Mutating an antibody Fv against ThiS

The surface this antibody covers on the bacterial thiamine biosynthesis protein ThiS is a short helix, the loops around it and a little of the neighbouring strands. Everything said here about structures and binding comes from computational predictions, not from measurement.

Target sequence: MKLTVKLIGPLIYEGGFSEKALTLPGPMTAGELSAYVKIDKKRPTIITRNGKAVAAGDQLKDGDRVVISHIYSGG

Starting Fv: VH: QVQLVQSGAEVKKPGASVKVSCKAFGYTFTDYVIHWVRQAPGQGLEWVGWIKPYSGNTKYAQKFQGRVTMTRDTSISTAYMELSRLRSDDTAVYYCARVDDYDGDLYLAVWGQGTMVTVSS VL: DIQMTQSPSSVSASVGDRVTIACRASQDIGTDVNWYQQRPGKAPQLLIYAASRLQSGVPSRFSGSGSGTDFTLTINSLQPEDFATYYCQQYSDLPFTFGGGTKLEIK

Backbone model:
Amino acid sequence: MKLTVKLIGPLIYEGGFSEKALTLPGPMTAGELSAYVKIDKKRPTIITRNGKAVAAGDQLKDGDRVVISHIYSGG
Amino acid sequence: QVQLVQSGAEVKKPGASVKVSCKAFGYTFTDYVIHWVRQAPGQGLEWVGWIKPYSGNTKYAQKFQGRVTMTRDTSISTAYMELSRLRSDDTAVYYCARVDDYDGDLYLAVWGQGTMVTVSS
Amino acid sequence: DIQMTQSPSSVSASVGDRVTIACRASQDIGTDVNWYQQRPGKAPQLLIYAASRLQSGVPSRFSGSGSGTDFTLTINSLQPEDFATYYCQQYSDLPFTFGGGTKLEIK
């Protein structure tokens, strides 16, 4: 499964990249992808699939553009 | 007062190594990423890489991969950049800078004073 | 890599003039641009972040605008202390990259 992942703001320091095309070993949910790219689960995130917010359990598809960002509560 | 203070100027011969220090004051050192940026005389700014002081994780610009090593000592709130196999085009001022973030935006708000490294035979 | 192209490379202007410095990204970067001022012999200082947000303590004669690929820094009513080199910098993608700089000379 091939998709593009973009990390927003300070997440680039967790994942070690800002945008990357990935070839995954198989099907993954949004939450599984976040773990695969080494995003720390302790701080909540928003994940979008092709511009639409998704839940961690939602399935990803070949060719998706996935964006991961933190949720900012204070500002 | 939040501040980054760098080690003094260095003069080196080609083939040598240099290690520049960057000591943090007035904030929790392990909470912020440190970037290294250099500037050759009369030239623009060039990103070298970053270090995450909490974990020691680093990322280097491809140009420097294999020649640069960034480390830190959290007990004295100090980041280091070591550049090996120096050549004349490594002559530059080397800056450390702290990354601040706000609502996902990243910017270099606090800079060290710079360390001049001169490489000449 | 995202290339940041600044223009002009230098400009000479008088006190009181309005100066505009342009920065163009090689791809769409939204508003992920910072502007820095570097006075001779000094470290850079942040002026503008997120394309248009003025950093605290920066005089209101400085402003930034743009999104996508085209960005500007504007100095209204140029002052003698504005003699410096100005850099744009993108943070949308690694490696973070800077424009080549614009040297502002006061006549």

Binder residues are labelled VH or VL and numbered sequentially along each chain; unlabelled residues belong to ThiS. At the start, Tyr13 on the helix is surrounded by VH Val33, VH His35, VH Trp50, VH Val99 and VH Leu106, while the VL CDR3 loop reaches Lys6, Ile12, Phe17 and Ser18. Each mutant is made from, and compared with, the best design so far, called the reference.

The first mutant is VH p.Val99Leu/VL p.Ser92Val, in the two CDR3 loops. The original valine rests against Tyr13, and the serine's backbone hydrogen-bonds to Lys6. For this binder, the pair is predicted to hinder binding greatly. No reliable complex emerges. Leucine may crowd Tyr13, but either mutation could be responsible.

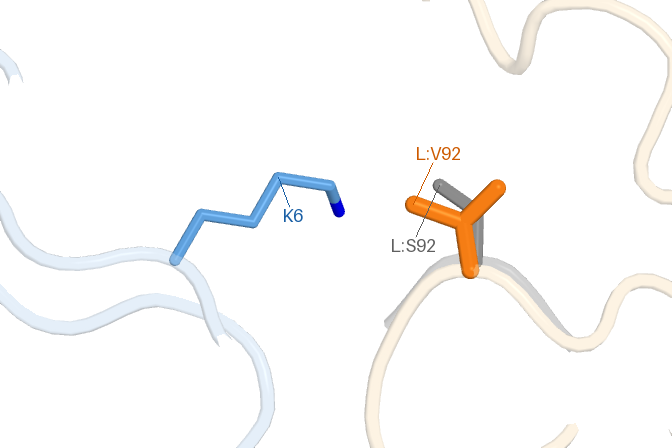
VL p.Ser92Val near Lys6, overlaid on the reference pose, with the old side chain gray, the new one orange and target residues blue. Here and below, any dashes link polar atoms that lie close in one sampled model; only those that persist from model to model count as bonds in the text.

VH p.Lys52Trp/p.Lys59Thr replaces two CDR2 lysines. The first grazes Tyr13 and Glu14, and the second hydrogen-bonds to the Gly16 backbone. With both mutations in place, the modelled binder falls far short of the reference. Its placement is uncertain, so contacts cannot tell us why.

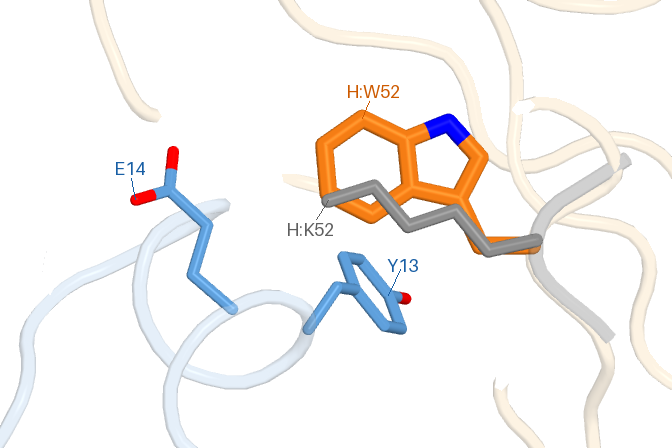
VH p.Lys52Trp beside Tyr13 and Glu14, overlaid on the reference pose.

VL p.Asp93Leu changes a CDR3 aspartate that hydrogen-bonds to Ser18. The predicted consequence is stronger binding, and this mutant becomes the reference. Leucine lies against Ser18 and Glu19, while VL Ser92 loses its backbone bond to Lys6. The likely benefit is the removal of a negative charge close to the acidic Glu19.

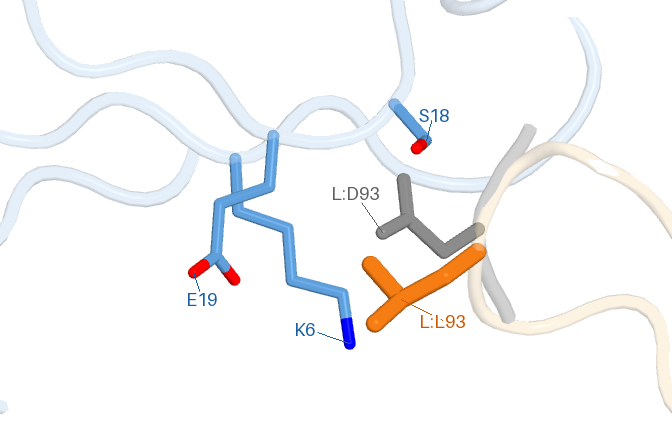
VL p.Asp93Leu with Lys6, Ser18 and Glu19.

In VH p.Tyr54Asn/p.Lys59Tyr/p.Asp101Glu, the outgoing CDR2 tyrosine has no lasting target contact, the lysine bonds to the Gly16 backbone, and the CDR3 aspartate sits against Pro10. The combination is expected to make the Fv bind better, and all three mutations are kept. VH Asn54 still has no steady contact, VH Tyr59 only brushes Gly16, and VH Glu101 stays on Pro10. VH Gly104 loses a backbone hydrogen bond to Tyr72, and VL Leu93 leaves Glu19. These contacts do not explain the gain, and no single mutation can be credited.

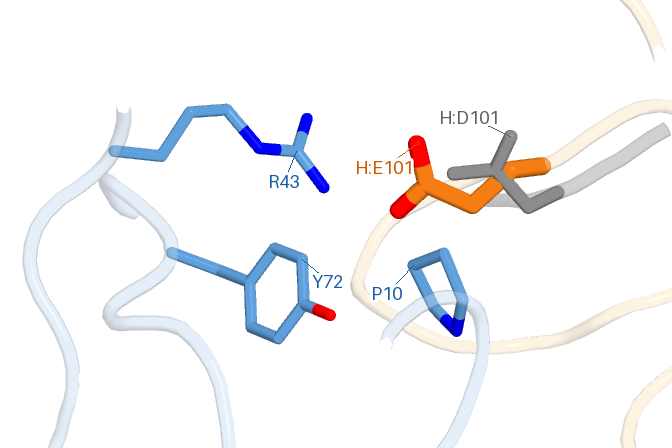
VH p.Asp101Glu with Pro10, Arg43 and Tyr72.

VH p.Gly104Asp/p.Leu106Phe alters CDR3, where the glycine skims Gly9, Pro10 and Tyr72 and the leucine covers Gly9, Pro10 and Tyr13. Following these mutations, computed binding is sharply reduced. The aspartate touches and hydrogen-bonds to Tyr72, the phenylalanine meets Gly9, Ile12 and Tyr13, and VL Leu93 regains Glu19. However, VH Val99 comes off Tyr13, VH Glu101 off Pro10 and VH Asp103 off Tyr72. The added bulk probably shifts the loop, costing more than the new contacts return.

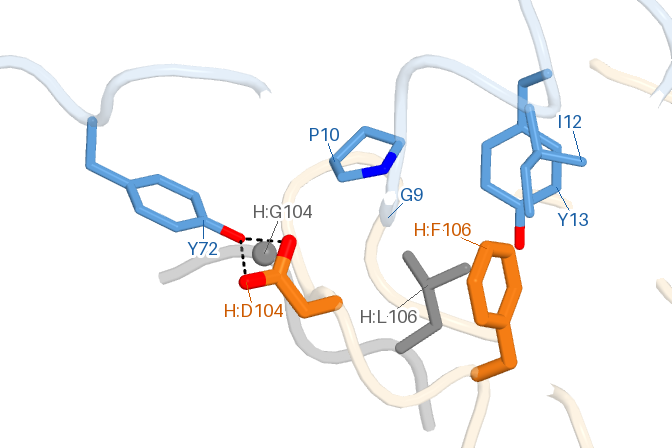
VH p.Gly104Asp/p.Leu106Phe with Gly9, Pro10, Ile12, Tyr13 and Tyr72.

Next comes VH p.Lys52Gln/p.Leu106Trp/VL p.Leu93Asn. VH Lys52 lies at the fringe of Tyr13 and Glu14, VH Leu106 spans Gly9, Pro10 and Tyr13, and VL Leu93 touches Ser18. For this binder, the set is predicted to hinder binding severely, and it yields no dependable pose. Tryptophan may be too large to sit against the helix, although its effect is not isolated.

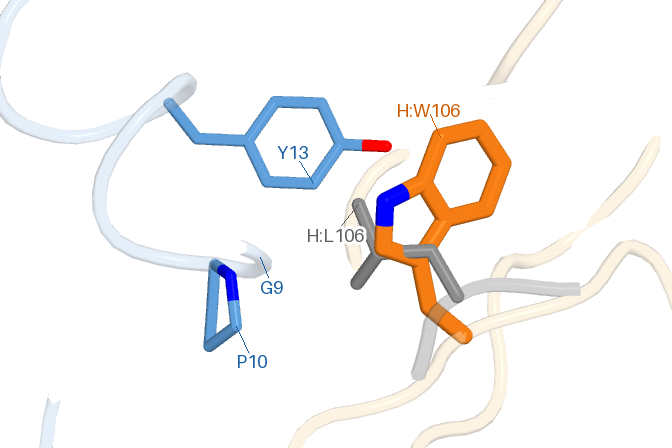
VH p.Leu106Trp with Gly9, Pro10 and Tyr13, overlaid on the reference pose.

VH p.Glu101Asp/VL p.Leu93Asp restores two starting aspartates, replacing the glutamate on Pro10 and the leucine on Ser18. With them in place, the modelled binder badly underperforms the reference. VH Asp101 still touches Pro10. VL Asp93 forms a salt bridge with Lys6 but also lies close to Glu19. Elsewhere, VH Leu106 gains Ile12, and the bond from VL Ser92 to Lys6 shifts from side chain to backbone. Repulsion from Glu19 plausibly outweighs the salt bridge, consistent with the earlier single mutation here, though the VH change may contribute.

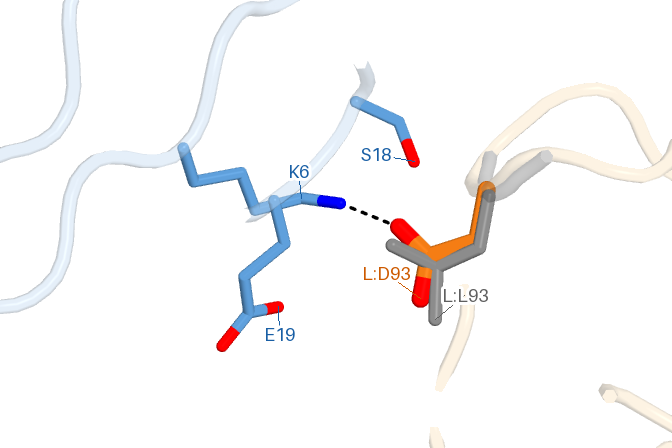
VL p.Leu93Asp with Lys6, Ser18 and Glu19.

VH p.Trp50His/p.Glu101Trp exchanges the CDR2 tryptophan against Tyr13 and the CDR3 glutamate against Pro10. The computed consequence is much weaker binding, with no trustworthy placement on ThiS. Histidine may offer Tyr13 too little nonpolar surface, or the new tryptophan may not fit beside Pro10.

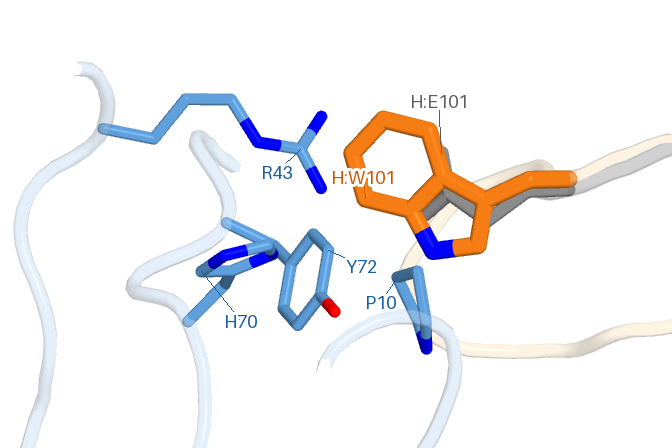
VH p.Glu101Trp with Pro10, Arg43, His70 and Tyr72, overlaid on the reference pose.

VH p.Val33Asn changes the CDR1 valine that flanks Tyr13. It is predicted to make the Fv bind far worse. Asparagine still contacts Tyr13 and VH Leu106 picks up Ile12, but VH Val99 loses its contact with Tyr13. A polar amide is probably a poor substitute for a compact hydrocarbon wall beside the aromatic ring.

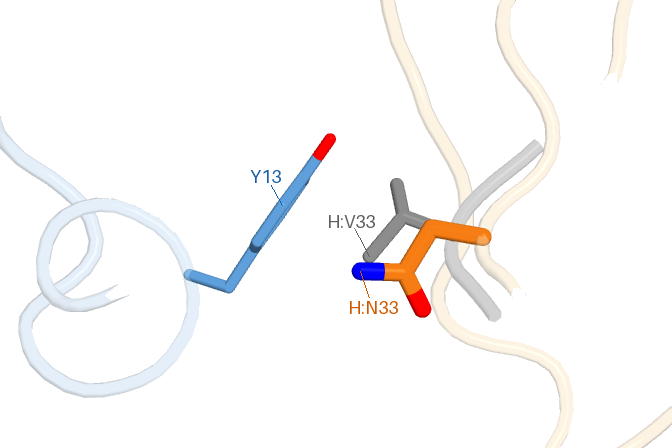
VH p.Val33Asn beside Tyr13.

VH p.Leu108Phe/VL p.Ser92Asn involves both CDR3 loops. The leucine has no steady contact with ThiS, and the serine hydrogen-bonds to Lys6. Following these mutations, predicted binding is enhanced, and both enter the reference. Asparagine keeps the bond to Lys6, phenylalanine makes no lasting target contact, and VL Leu93 moves off Ser18. The contacts leave the gain unexplained; better support for the VH loop or a better-placed bond to Lys6 is possible.

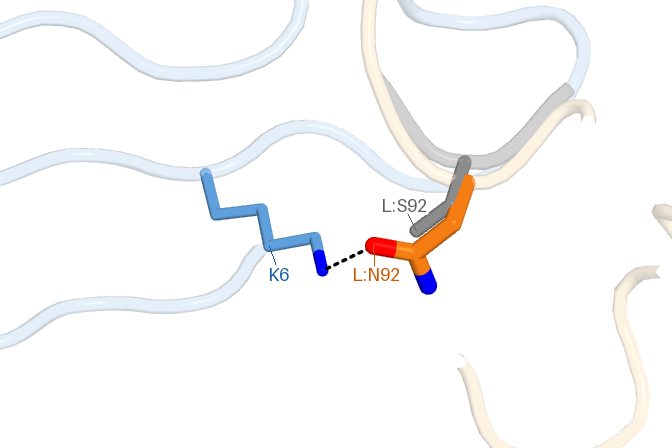
VL p.Ser92Asn beside Lys6.

VH p.Val99Ile/p.Leu106Thr/VL p.Phe96Ile replaces three nonpolar CDR3 residues: the valine on Tyr13, the leucine across Gly9, Pro10 and Tyr13, and the phenylalanine on Ile12. For this binder, the trio is expected to hinder binding heavily. No convincing complex is found, perhaps because so much of the surface cradling the helix is reshaped at once.

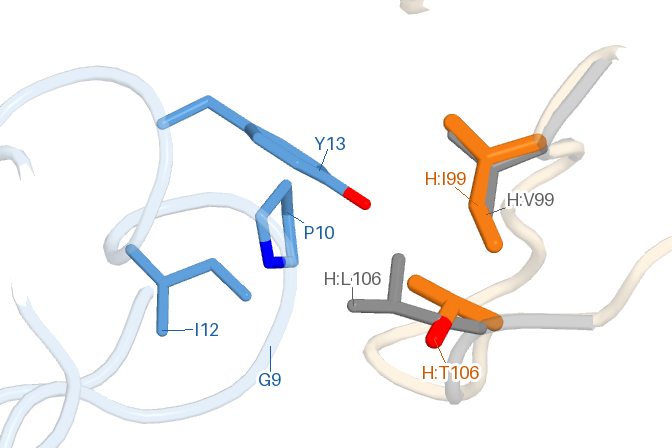
VH p.Val99Ile/p.Leu106Thr with Gly9, Pro10, Ile12 and Tyr13, overlaid on the reference pose.

In VH p.Lys52Arg/p.Asp103Glu/p.Leu106Tyr, the old lysine grazes Tyr13 and Glu14, the CDR3 aspartate leans on Tyr72, and the leucine covers Gly9, Pro10 and Tyr13. With these mutations in place, the binder is predicted to trail the reference by a wide margin, and its pose is unreliable. Two of the changes preserve charge, which makes the bulky tyrosine a natural suspect, but an unproven one.

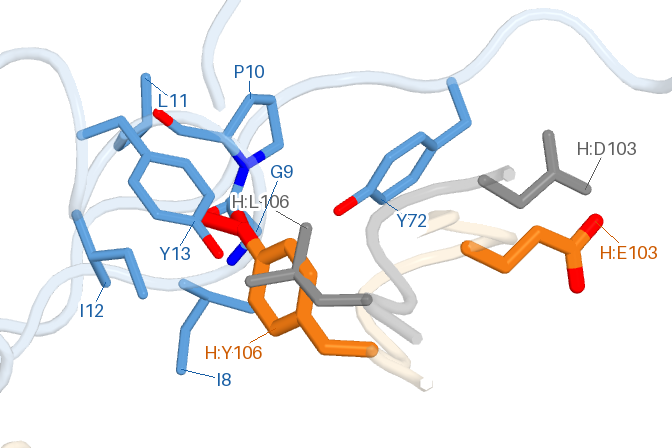
VH p.Asp103Glu/p.Leu106Tyr with the stretch from Ile8 to Tyr13, and Tyr72.

VH p.Val33Trp returns to the CDR1 valine beside Tyr13. The modelled consequence is greatly weakened binding, with no well-defined complex. Tryptophan probably overfills the space. Together with the asparagine result, this suggests that the position needs a side chain both small and nonpolar.

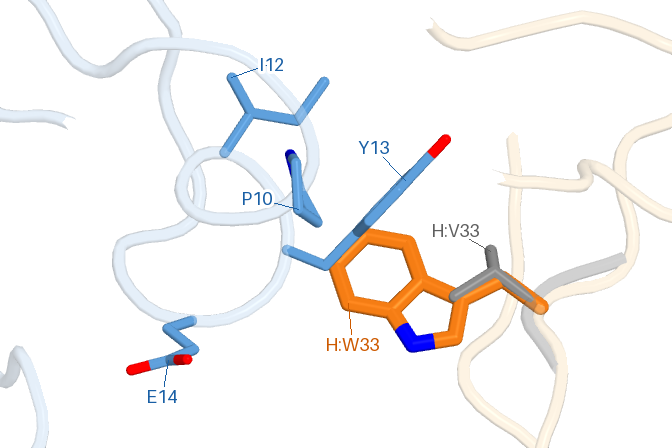
VH p.Val33Trp with Pro10, Ile12, Tyr13 and Glu14, overlaid on the reference pose.

VL p.Leu94Val changes a CDR3 leucine that nestles against Ile12, Phe17 and Ser18 and bonds to Ser18 through its backbone. It is predicted to make the Fv bind far worse. Valine keeps both interactions with Ser18 but no longer reaches Ile12 or Phe17. New contacts from VH Trp50 to Ile12 and from VH Lys52 to Tyr13 apparently cannot replace that hydrophobic packing.

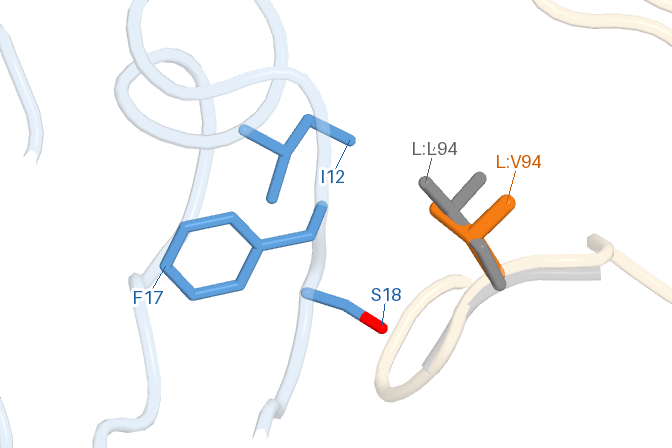
VL p.Leu94Val with Ile12, Phe17 and Ser18.

VH p.Trp50Phe/p.Tyr59Gln alters CDR2, where the tryptophan lies against Tyr13 and Gly16 and the tyrosine brushes Gly16. Following these mutations, computed binding is steeply reduced, and the Fv cannot be placed with confidence. As with histidine, a smaller ring at VH position 50 may cover too little of the target, though neither replacement is tested alone.

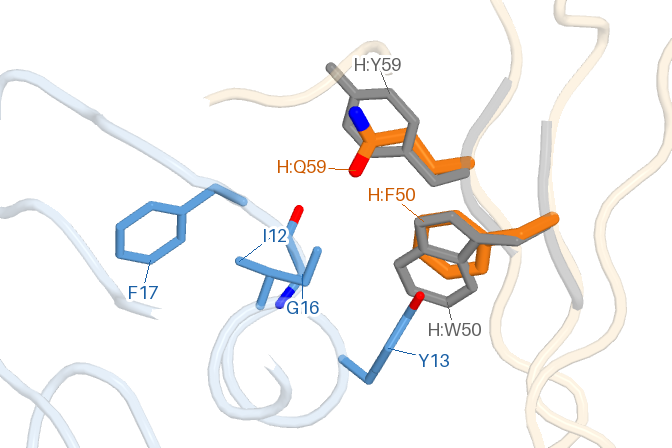
VH p.Trp50Phe/p.Tyr59Gln with Ile12, Tyr13, Gly16 and Phe17, overlaid on the reference pose.

The best design overall carries VH p.Tyr54Asn/p.Lys59Tyr/p.Asp101Glu/p.Leu108Phe and VL p.Ser92Asn/p.Asp93Leu. It is predicted to bind far better than the starting Fv, with moderate confidence in the modelled interface.

Final Fv: VH: QVQLVQSGAEVKKPGASVKVSCKAFGYTFTDYVIHWVRQAPGQGLEWVGWIKPNSGNTYYAQKFQGRVTMTRDTSISTAYMELSRLRSDDTAVYYCARVDEYDGDLYFAVWGQGTMVTVSS VL: DIQMTQSPSSVSASVGDRVTIACRASQDIGTDVNWYQQRPGKAPQLLIYAASRLQSGVPSRFSGSGSGTDFTLTINSLQPEDFATYYCQQYNLLPFTFGGGTKLEIK

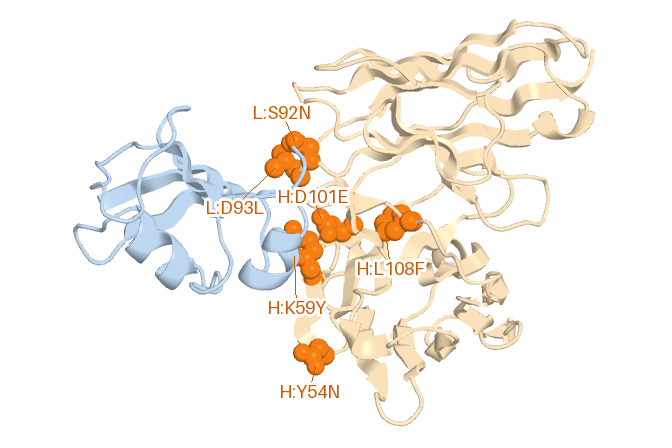
The whole final complex, with ThiS pale blue, the Fv pale orange and the side chains that differ from the start as orange spheres.

The predictions favor a binder that keeps a close-fitting, largely nonpolar pocket around Tyr13. That means a small hydrophobic residue at VH Val33, a hydrogen-bonding ring at VH His35 and, judging from combined mutations, a broad aromatic at VH Trp50 and aliphatic side chains of the present size at VH Val99 and VH Leu106. Beside the pocket, VL Leu94 appears to need its full length to reach Ile12 and Phe17, while VL Phe96 also covers Ile12.

At the rim, the favored design puts VH Glu101 on Pro10, VH Asp103 on Tyr72, the polar VL Asn92 on Lys6 and the uncharged VL Leu93 in place of an acid near Glu19. The predicted gains come from the rim and from mutations made alongside it. The predictions argue against enlarging, shrinking or adding polarity to the nonpolar residues that grip the helix, and against a negative charge near Glu19, even when it brings a salt bridge.